The target is a thioesterase from Pseudovibrio: MFSKSVVSLRVLPSDIDMNIHLTNSRYLAMMDFGRVDHMSRTKLGKAIFRNKWTPLANHATVRFRRELPFMEPFKLESEIVYWTEEAAVMEQRFIFTRGQKKGIVAATGLVRVSMYDRAQKAFVPTTTVLQETDTPVRELKLQPHIEAFLKEEKAIQAYERKSAGIAPVDSLEIPAAENDQSKADNRKHG

The starting binder is an antibody Fv, with heavy and light variable domains: VH: QVQLVQSGAEVKKPGASVKVSCKASGYNFRYNALHWVRQAPGQGLEWMGTIKPLSGRTNYAQKFQGRVSMTRDTSTSTVYMELSSLRYEDTAVYYCARNGLKKLKGGALLILLQLAYWGQGTLVTVSS VL: QSVLTQPASVSGSPGQSITISCTGTSSDVELIEYVSWYQQHPGKAPKLMIYEVSKRPSGVSSRFSGSKSGNTASLTISGLQAEDEADYYCFSSPSSTSYVFGGGTKLTVL

Predicted complex (target, then binder):
């Protein structure tokens, strides 16, 4: 699950804008392909098919640093960098593979991905996704930029609910584990 | 609060099968795996396998492959462990158990490796 | 196959400290990184005493501590008391789909 996926790509004629480089909308399309590649290299794709889940990418950011010109070769790296109760956070990087710019990051993105269970009409807890994929339990470090991304998502959800007159909704109810109380901080993971 | 309540003691003859139940409450049953662990008289704890209630997928210890079957009924929040072709050495107390959970900063949920919740145990006696 | 090896028995006098070892036989050093310890009195289900090598659950006495060195985890009980007389098991996960207990150690308080 946490392995980095790497896809080698090239800017094609269908990918360019009026300035003869990769158009901003095509970054999202290539990021979709990178996430599909990541799923196919992990047991996640099999779990999605077996359980009839629908993967949903409901929040994406892309920071553009350098343009990718026509026919430019690059690699797209995709990896899970964190998760919450309801979603995984994937980081995706567009990296030059040739010339003087080799190894330079052209663009980066964060994507919030969740699994919707059509049979249960509910989002699947990420721990359940990890169990269903036989993924080793790992504690991931919450980096500041990931924390900011997650806080932005929560703020947008709260704003949208207030604008629609909907009361705040709690996440999935999770029972307190007896042994979780031995940790020294106010946060728990189970 | 999490509770695991098992079925009562059973006496079986060699070659028969036994089916032990474990009824869960106090948490979302379908989203959390359950384990079975046994202990023969005077012996240590032995992990038998795990069931994931959402999919019904199982993982069994190699020793029990071919003799053990774990199932669940999500409508009653109950898992079952069936052991077939019983031998005298299958006389044991059988426990169901669940992993602990921890919530991380930022809302992540982590399943802990340790078995934090245990059923009361079910004695199965194999005798002629 | 990954195995956790414990001594069959240990003993100590009230007030002393004792240590129970749990040694992995696998080349996978990660086996010891997630060791937990269980105490079991006769006729009762096991009780979690230590997890992730050295962490104590709420309600477990500070007399119980855990550590590791190399491929060996250790449970130490200080200020030994009569009620500490029990069987002790280490436990870990060799893979995401399999789990193993140590053979158990009977602690006798003399």
């Amino acid at each position: 699950m946490f392995s980095k996926s790497v896809v080698s790509l090239r800017v094609l004629p269908s990918d360019i804008d009026m300035n003869i480089h990769l158009t901003n909308s095509r970054y999202l399309a290539m990021m979709d392909f990178g996430r599909v590649d990541h799923m196919s290299r992990t047991k996640l794709g099999k779990a999605i098919f077996r359980n009839k889940w629908t993967p949903l990418a409901n929040h994406a950011t892309v920071r553009f640093r350098r343009e990718l010109p026509f026919m430019e070769p690059f690699k797209l790296e995709s990896e899970i960098v964190y998760w919450t109760e309801e979603a995984a956070v994937m980081e995706q990087r567009f990296i030059f593979t040739r010339g003087q710019k080799k190894g330079i990051v052209a663009a980066t993105g964060l994507v919030r991905v969740s699994m919707y269970d059509r049979a249960q009409k509910a989002f699947v807890p990420t721990t359940t996704v990890l169990q269903e994929t036989d993924t080793p339990v790992r504690e991931l470090k919450l980096q500041p930029h990931i924390e900011a991304f997650l806080k932005e998502e929560k703020a947008i959800q709260a704003y949208e609910r207030k604008s629609a007159g909907i009361a705040p909704v709690d996440s999935l109810e999770i029972p307190a584990a007896e042994n979780d109380q031995s940790k020294a901080d106010n946060r728990k993971h189970g | 609060q999490v509770q695991l309540v098992q079925s009562g003691a059973e006496v079986k003859k060699p070659g028969a099968s036994v089916k032990v139940s474990c009824k869960a409450s106090g948490y979302n049953f379908r989203y959390n795996a359950l384990h079975w662990v046994r202990q023969a008289p005077g012996q240590g704890l032995e992990w038998m396998g795990t069931i994931k209630p959402l999919s019904g997928r199982t993982n069994y210890a190699q020793k029990f492959q071919g003799r053990v079957s774990m199932t669940r009924d999500t409508s009653t929040s109950t898992v079952y462990m069936e052991l077939s072709s019983l031998r005298y050495e299958d006389t044991a107390v059988y426990y169901c158990a669940r992993n602990g959970l921890k919530k991380l900063k930022g809302g992540a949920l982590l399943i802990l490796l340790q078995l934090a919740y245990w059923g009361q145990g079910t004695l199965v006696t194999v005798s002629s | 196959q990954s195995v956790l090896t414990q001594p069959a028995s240990v003993s100590g006098s009230p007030g002393q400290s004792i240590t129970i070892s749990c040694t992995g036989t696998s080349s996978d050093v990660e086996l010891i990184e997630y060791v937990s310890w269980y105490q079991q009195h006769p006729g009762k289900a096991p009780k979690l005493m230590i997890y992730e090598v050295s962490k104590r659950p709420s309600g477990v006495s500070s007399r119980f501590s855990g550590s590791k060195s190399g491929n060996t985890a250790s449970l130490t009980i200080s200020g030994l008391q009569a009620e500490d007389e029990a069987d002790y098991y280490c436990f870990s996960s060799p893979s995401s789909t399999s789990y193993v207990f140590g053979g158990g150690t009977k602690l006798t308080v003399l």

The site combines target strands around Tyr82 and Trp83, a helix carrying Thr127 to Glu132, and the loop that continues through Asp134 and Glu139. Heavy CDR-H3 lies across all three, CDR-H1 and CDR-H2 meet the helix, and light CDR-L3 reaches Asp134. Numbering is sequential along each chain. Every structure and every effect on binding here comes from a prediction model, and none from the laboratory.

We begin with leucine in place of heavy Tyr31, and the prediction flags a large affinity loss. In CDR-H1, the tyrosine rests on target Pro125 and Thr128, and its backbone hydrogen-bonds to Thr128. With leucine, the model cannot place the antibody reliably. A branched, wholly nonpolar side chain may fit this spot poorly. The starting design remains our baseline, the best so far.

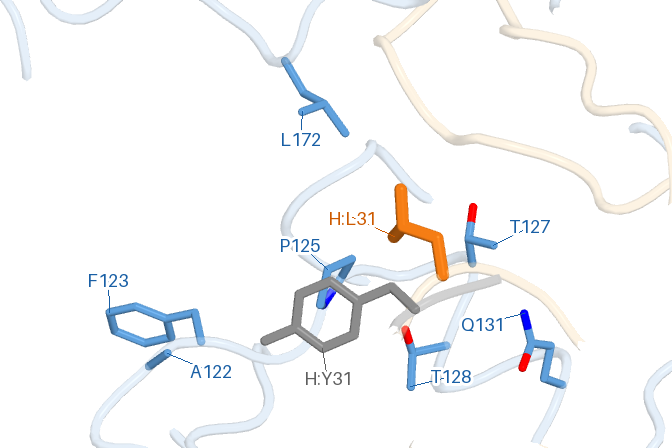
Leucine (orange) in place of heavy Tyr31 (gray), with target residues in blue, including Pro125 and Thr128. In every panel, a dashed line is a polar contact in that particular model; the text counts only contacts that most of the models share.

For the variant with asparagine in place of heavy Lys103, predicted affinity falls. This CDR-H3 lysine forms a salt bridge with target Glu85, which a shorter, neutral amide cannot reproduce. That may explain the loss, though the variant has no trustworthy pose to inspect. We keep the lysine.

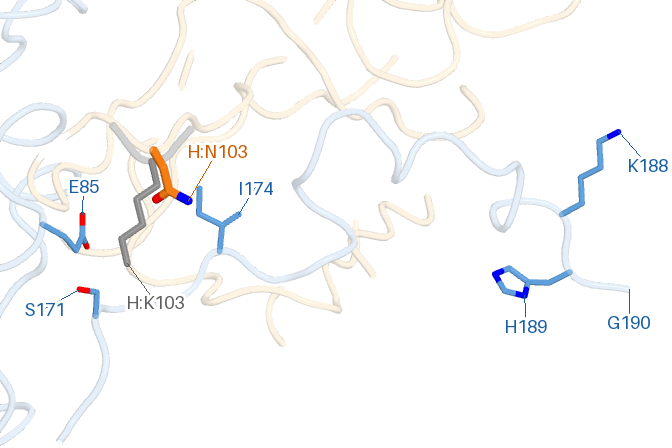
Asparagine in place of heavy Lys103, with target Glu85 and Ile174.

With glutamine in place of heavy Ala108, the interface is expected to become stronger. Like alanine, glutamine lies against target Tyr82 and Trp83, but it also reaches the backbone of Leu140 with a hydrogen bond. The pose shifts, and heavy Leu109 loses its backbone bond to Trp83 while heavy Leu110 settles against that residue. Extra reach with a polar tip plausibly helps. This becomes the baseline.

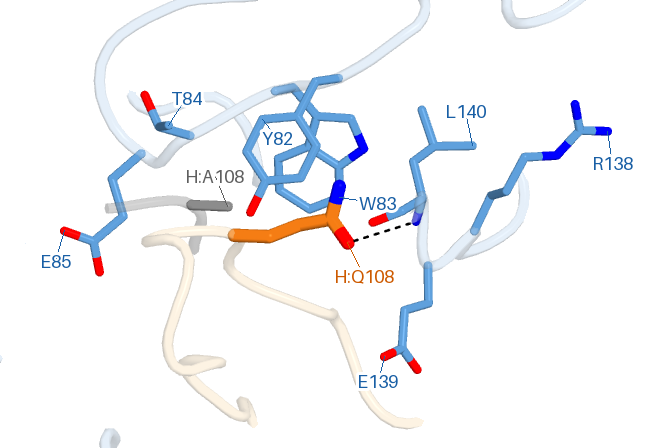
Glutamine in place of heavy Ala108, with target Tyr82, Trp83 and Leu140.

The next step puts asparagine in place of heavy Tyr31, isoleucine in place of heavy Leu109, leucine in place of light Pro57 and asparagine in place of light Ser58. Modelled binding appears unaffected. Asn31 preserves the tyrosine's contacts, so a ring seems unnecessary, and perhaps some polarity is what leucine lacked. Ile109 keeps target Glu85 and Thr127 and adds Ile174. The light mutations give up the contacts with target Asp185, while contact with Ala184 passes from position 57 to 58. Effects could be cancelling, and none of these mutations is kept.

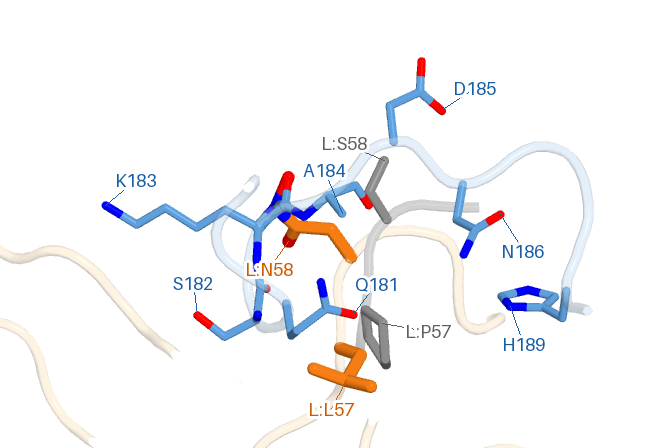
Leucine in place of light Pro57 and asparagine in place of light Ser58, with target Gln181, Ala184 and Asp185.

Glutamine in place of heavy Arg57, together with phenylalanine in place of heavy Gln108, is flagged for a large predicted affinity loss. In CDR-H2, Arg57 sits close to the like-charged target Arg50, but it also pairs with Asp134 and bonds to the backbone of Glu132. Glutamine removes that charge, while phenylalanine cannot make the side-chain bond to Leu140. No dependable pose emerges, and either mutation could be responsible. The baseline stands.

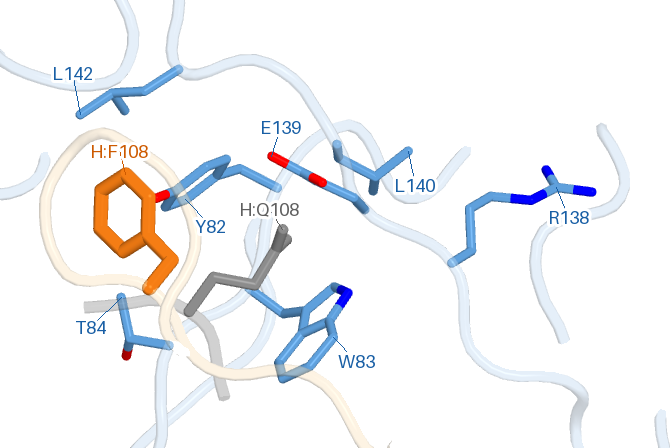
Phenylalanine in place of heavy Gln108, laid onto the baseline pose, with target Tyr82, Trp83 and Leu140.

For the variant with leucine in place of heavy Arg98 and tryptophan in place of heavy Tyr117, computed affinity stays about level. Arg98 only grazes target Glu178, and leucine makes no lasting contact. Tryptophan finds target Ala184, where the baseline's tyrosine has no steady partner, but the pose shifts and heavy Gly106 loses a backbone bond to Tyr82. These look like small trades at the margin, and we keep neither mutation.

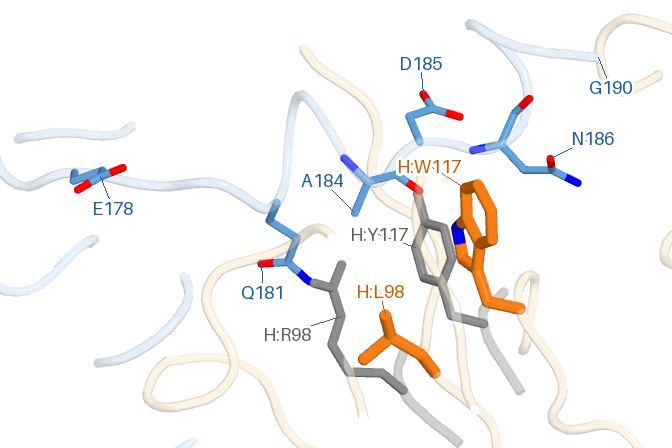
Leucine in place of heavy Arg98 and tryptophan in place of heavy Tyr117, with target Glu178 and Ala184.

With arginine in place of heavy Leu113, the predicted interface becomes stronger. The leucine has no consistent contact with the target, and arginine merely brushes Pro136, so the contacts do not explain the gain. Arg113 joins the baseline.

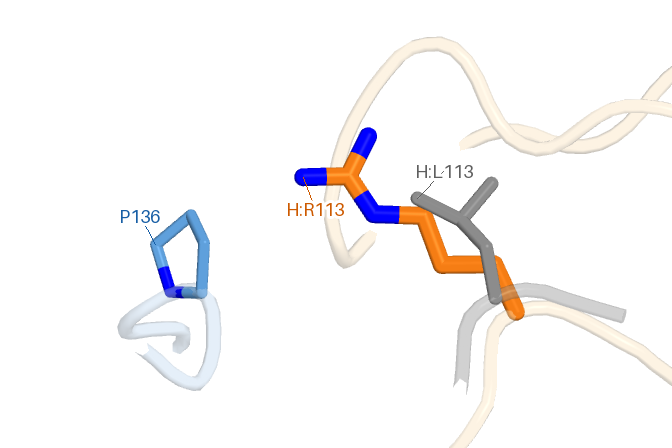
Arginine in place of heavy Leu113, with target Pro136.

In the presence of isoleucine in place of heavy Leu110, predicted binding appears unchanged. Both side chains lie against target Val137 and Glu139, though isoleucine lets go of Trp83. Elsewhere, heavy Gln108 loses a bond to the Trp83 backbone and light Tyr51 gains one to target Asp185. The patch seems to accept either hydrophobic shape, and leucine stays.

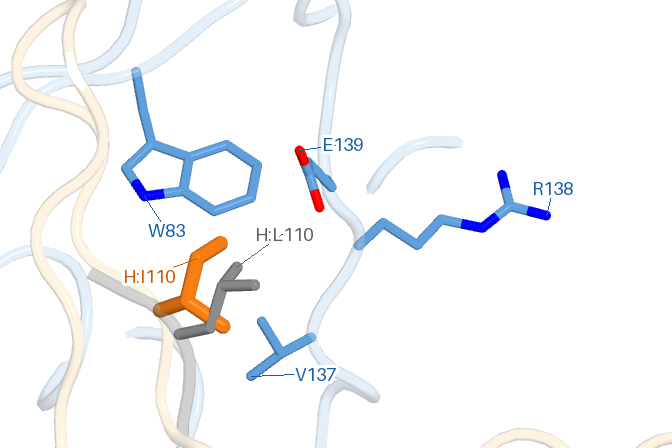
Isoleucine in place of heavy Leu110, with target Trp83, Val137 and Glu139.

Now we have threonine in place of heavy Asn32 and isoleucine in place of light Tyr51, and the model flags an affinity loss. Position 32 skims target Gln131 either way, and the framework tyrosine's faint contact with Gln181 disappears. The pose shifts, costing heavy Gln108 its bond to the Trp83 backbone, although heavy Lys103 recovers its salt bridge with Glu85 and light Ser96 rests on Asp134. These changes offer no clear cause, and both mutations are dropped.

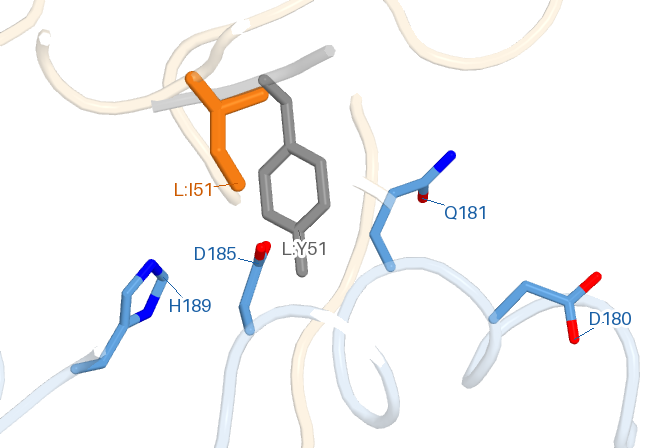
Isoleucine in place of light Tyr51, with target Gln181 and Asp185.

For the variant with arginine in place of light Ser96, expected affinity falls sharply. The serine, in CDR-L3, hydrogen-bonds to the backbone of target Asp134. Arginine lies against Asp134 and Pro136, but loses that bond and forms no salt bridge. Heavy Ser55 also loses its backbone bond to Glu132, and heavy Leu110 leaves Glu139. A small hydroxyl side chain seems to suit this spot better than a long cation, even beside an acid. Serine stays.

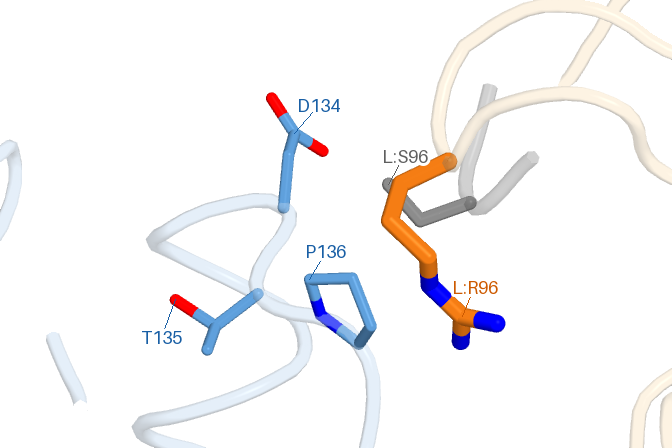
Arginine in place of light Ser96, with target Asp134, Thr135 and Pro136.

With isoleucine in place of heavy Leu109 and leucine in place of heavy Ile111, the interface is predicted to strengthen. Ile109 holds target Glu85 and Thr127 but releases Ile174, and Leu111 holds Gln131 but releases Thr127 and Val137. The pose shifts, and the backbone of heavy Tyr31 gains a bond to Gln131. Moving the side-chain branches may let the antibody seat better on the helix. Neither mutation is tested alone, and both enter the baseline.

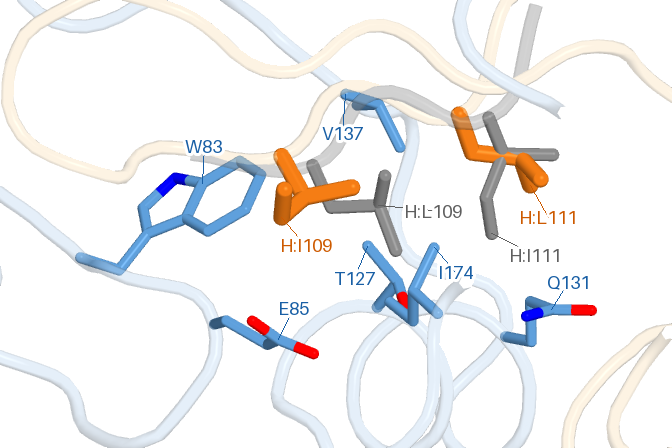
Isoleucine in place of heavy Leu109 and leucine in place of heavy Ile111, with target Glu85, Thr127, Gln131 and Val137.

This step, all in the heavy chain, puts lysine in place of Asn28, leucine in place of Arg30, lysine in place of Ala33 and glutamate in place of Gly106. Computed binding appears enhanced. Position 28 stays clear of the target. Leu30 still touches target Gln120, without arginine's hydrogen bond, and Lys33 adds packing to an existing backbone bond with Gln131. Where glycine made only glancing contacts, Glu106 lies on target Leu142 and pairs with Lys154, despite the nearby Glu147. The pose shifts and heavy Gln108 loses its Leu140 bond. The new packing and salt bridge may outweigh the losses, but the credit belongs to the group, which we carry forward.

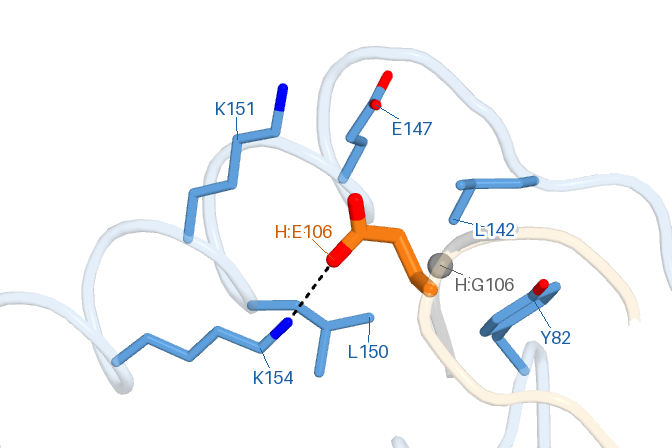
Glutamate in place of heavy Gly106, with target Leu142, Glu147 and Lys154.

Isoleucine in place of heavy Leu110 returns, now with arginine in place of light Lys55, and the prediction flags no real change in affinity. This time isoleucine retains target Trp83 along with Val137 and Glu139. Arg55 gains a salt bridge to target Asp180, while heavy Lys105 and Glu106 pick up Leu142 and Leu150 respectively. Added contacts need not improve a design, and the baseline is unchanged.

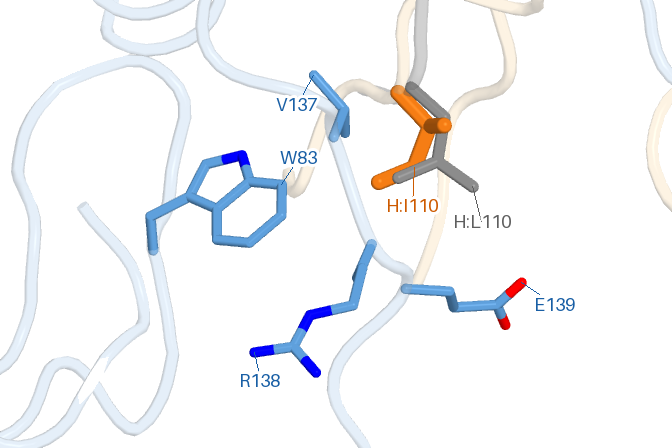
Isoleucine in place of heavy Leu110, with target Trp83, Val137, Arg138 and Glu139.

For the variant with arginine in place of heavy Leu54, glycine in place of heavy Glu106, alanine in place of light Pro57 and threonine in place of light Ser96, predicted affinity falls. Arg54 trades packing on target Trp53, Gln120 and Glu132 for a backbone bond to Asn51 and a salt bridge with Asp117. Gly106 bonds to Tyr82 but forfeits Leu142 and Lys154. Ala57 loses a marginal contact, and Thr96 preserves the Asp134 backbone bond. As the pose shifts, heavy Gln108 regains Leu140, but heavy Lys33, Ser55 and Lys105 each lose an interaction. The changes at 54 and 106 are plausible causes, though neither is isolated, and we keep the baseline.

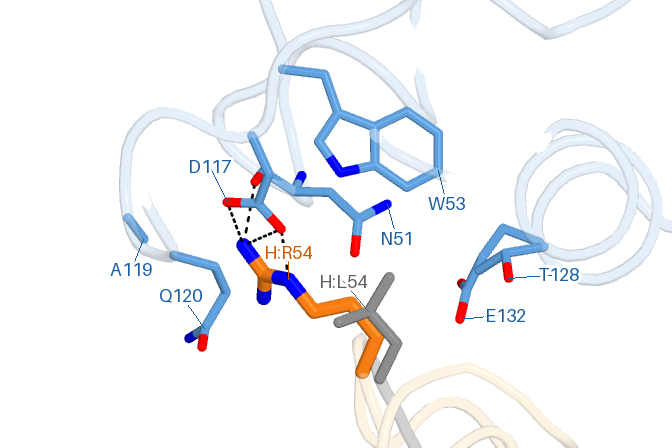
Arginine in place of heavy Leu54, with target Asn51, Trp53, Asp117 and Gln120.

That baseline is the best design overall, predicted to bind far better than the start, with moderate confidence in its interface. Its mutations are all in the heavy chain: Lys28, Leu30, Lys33, Glu106, Gln108, Ile109, Leu111 and Arg113.

Here is its sequence: VH: QVQLVQSGAEVKKPGASVKVSCKASGYKFLYNKLHWVRQAPGQGLEWMGTIKPLSGRTNYAQKFQGRVSMTRDTSTSTVYMELSSLRYEDTAVYYCARNGLKKLKEGQILLLRQLAYWGQGTLVTVSS VL: QSVLTQPASVSGSPGQSITISCTGTSSDVELIEYVSWYQQHPGKAPKLMIYEVSKRPSGVSSRFSGSKSGNTASLTISGLQAEDEADYYCFSSPSSTSYVFGGGTKLTVL

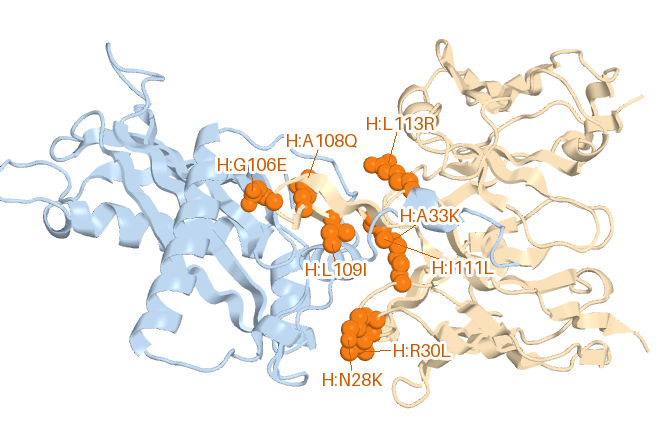
The final complex, with the target pale blue, the binder pale orange and the mutated side chains as orange spheres.

So what does this target want? Along its strands and the adjoining loop, the predictions favor glutamine at heavy 108 against Tyr82 and Trp83, and leucine or isoleucine at heavy 110 over Val137 and Glu139. On the helix, they favor tyrosine at heavy 31, with asparagine apparently tolerated, and the pairing of heavy Ile109 and Leu111. Around target Glu132 and Asp134, the best model retains heavy Lys52, Leu54, Ser55 and Arg57, with a small hydroxyl side chain at light 96. Heavy Lys33 on Gln131 and heavy Glu106 opposite Lys154 are favored as part of a group, while heavy Lys103 and Arg113 are favored without a steady contact to show for it.

The predictions argue against leucine at heavy 31, asparagine at heavy 103, arginine at light 96, and the combination of heavy Gln57 with Phe108. They also give little reason to chase contacts with the target's tail around Asp180 to Asp185.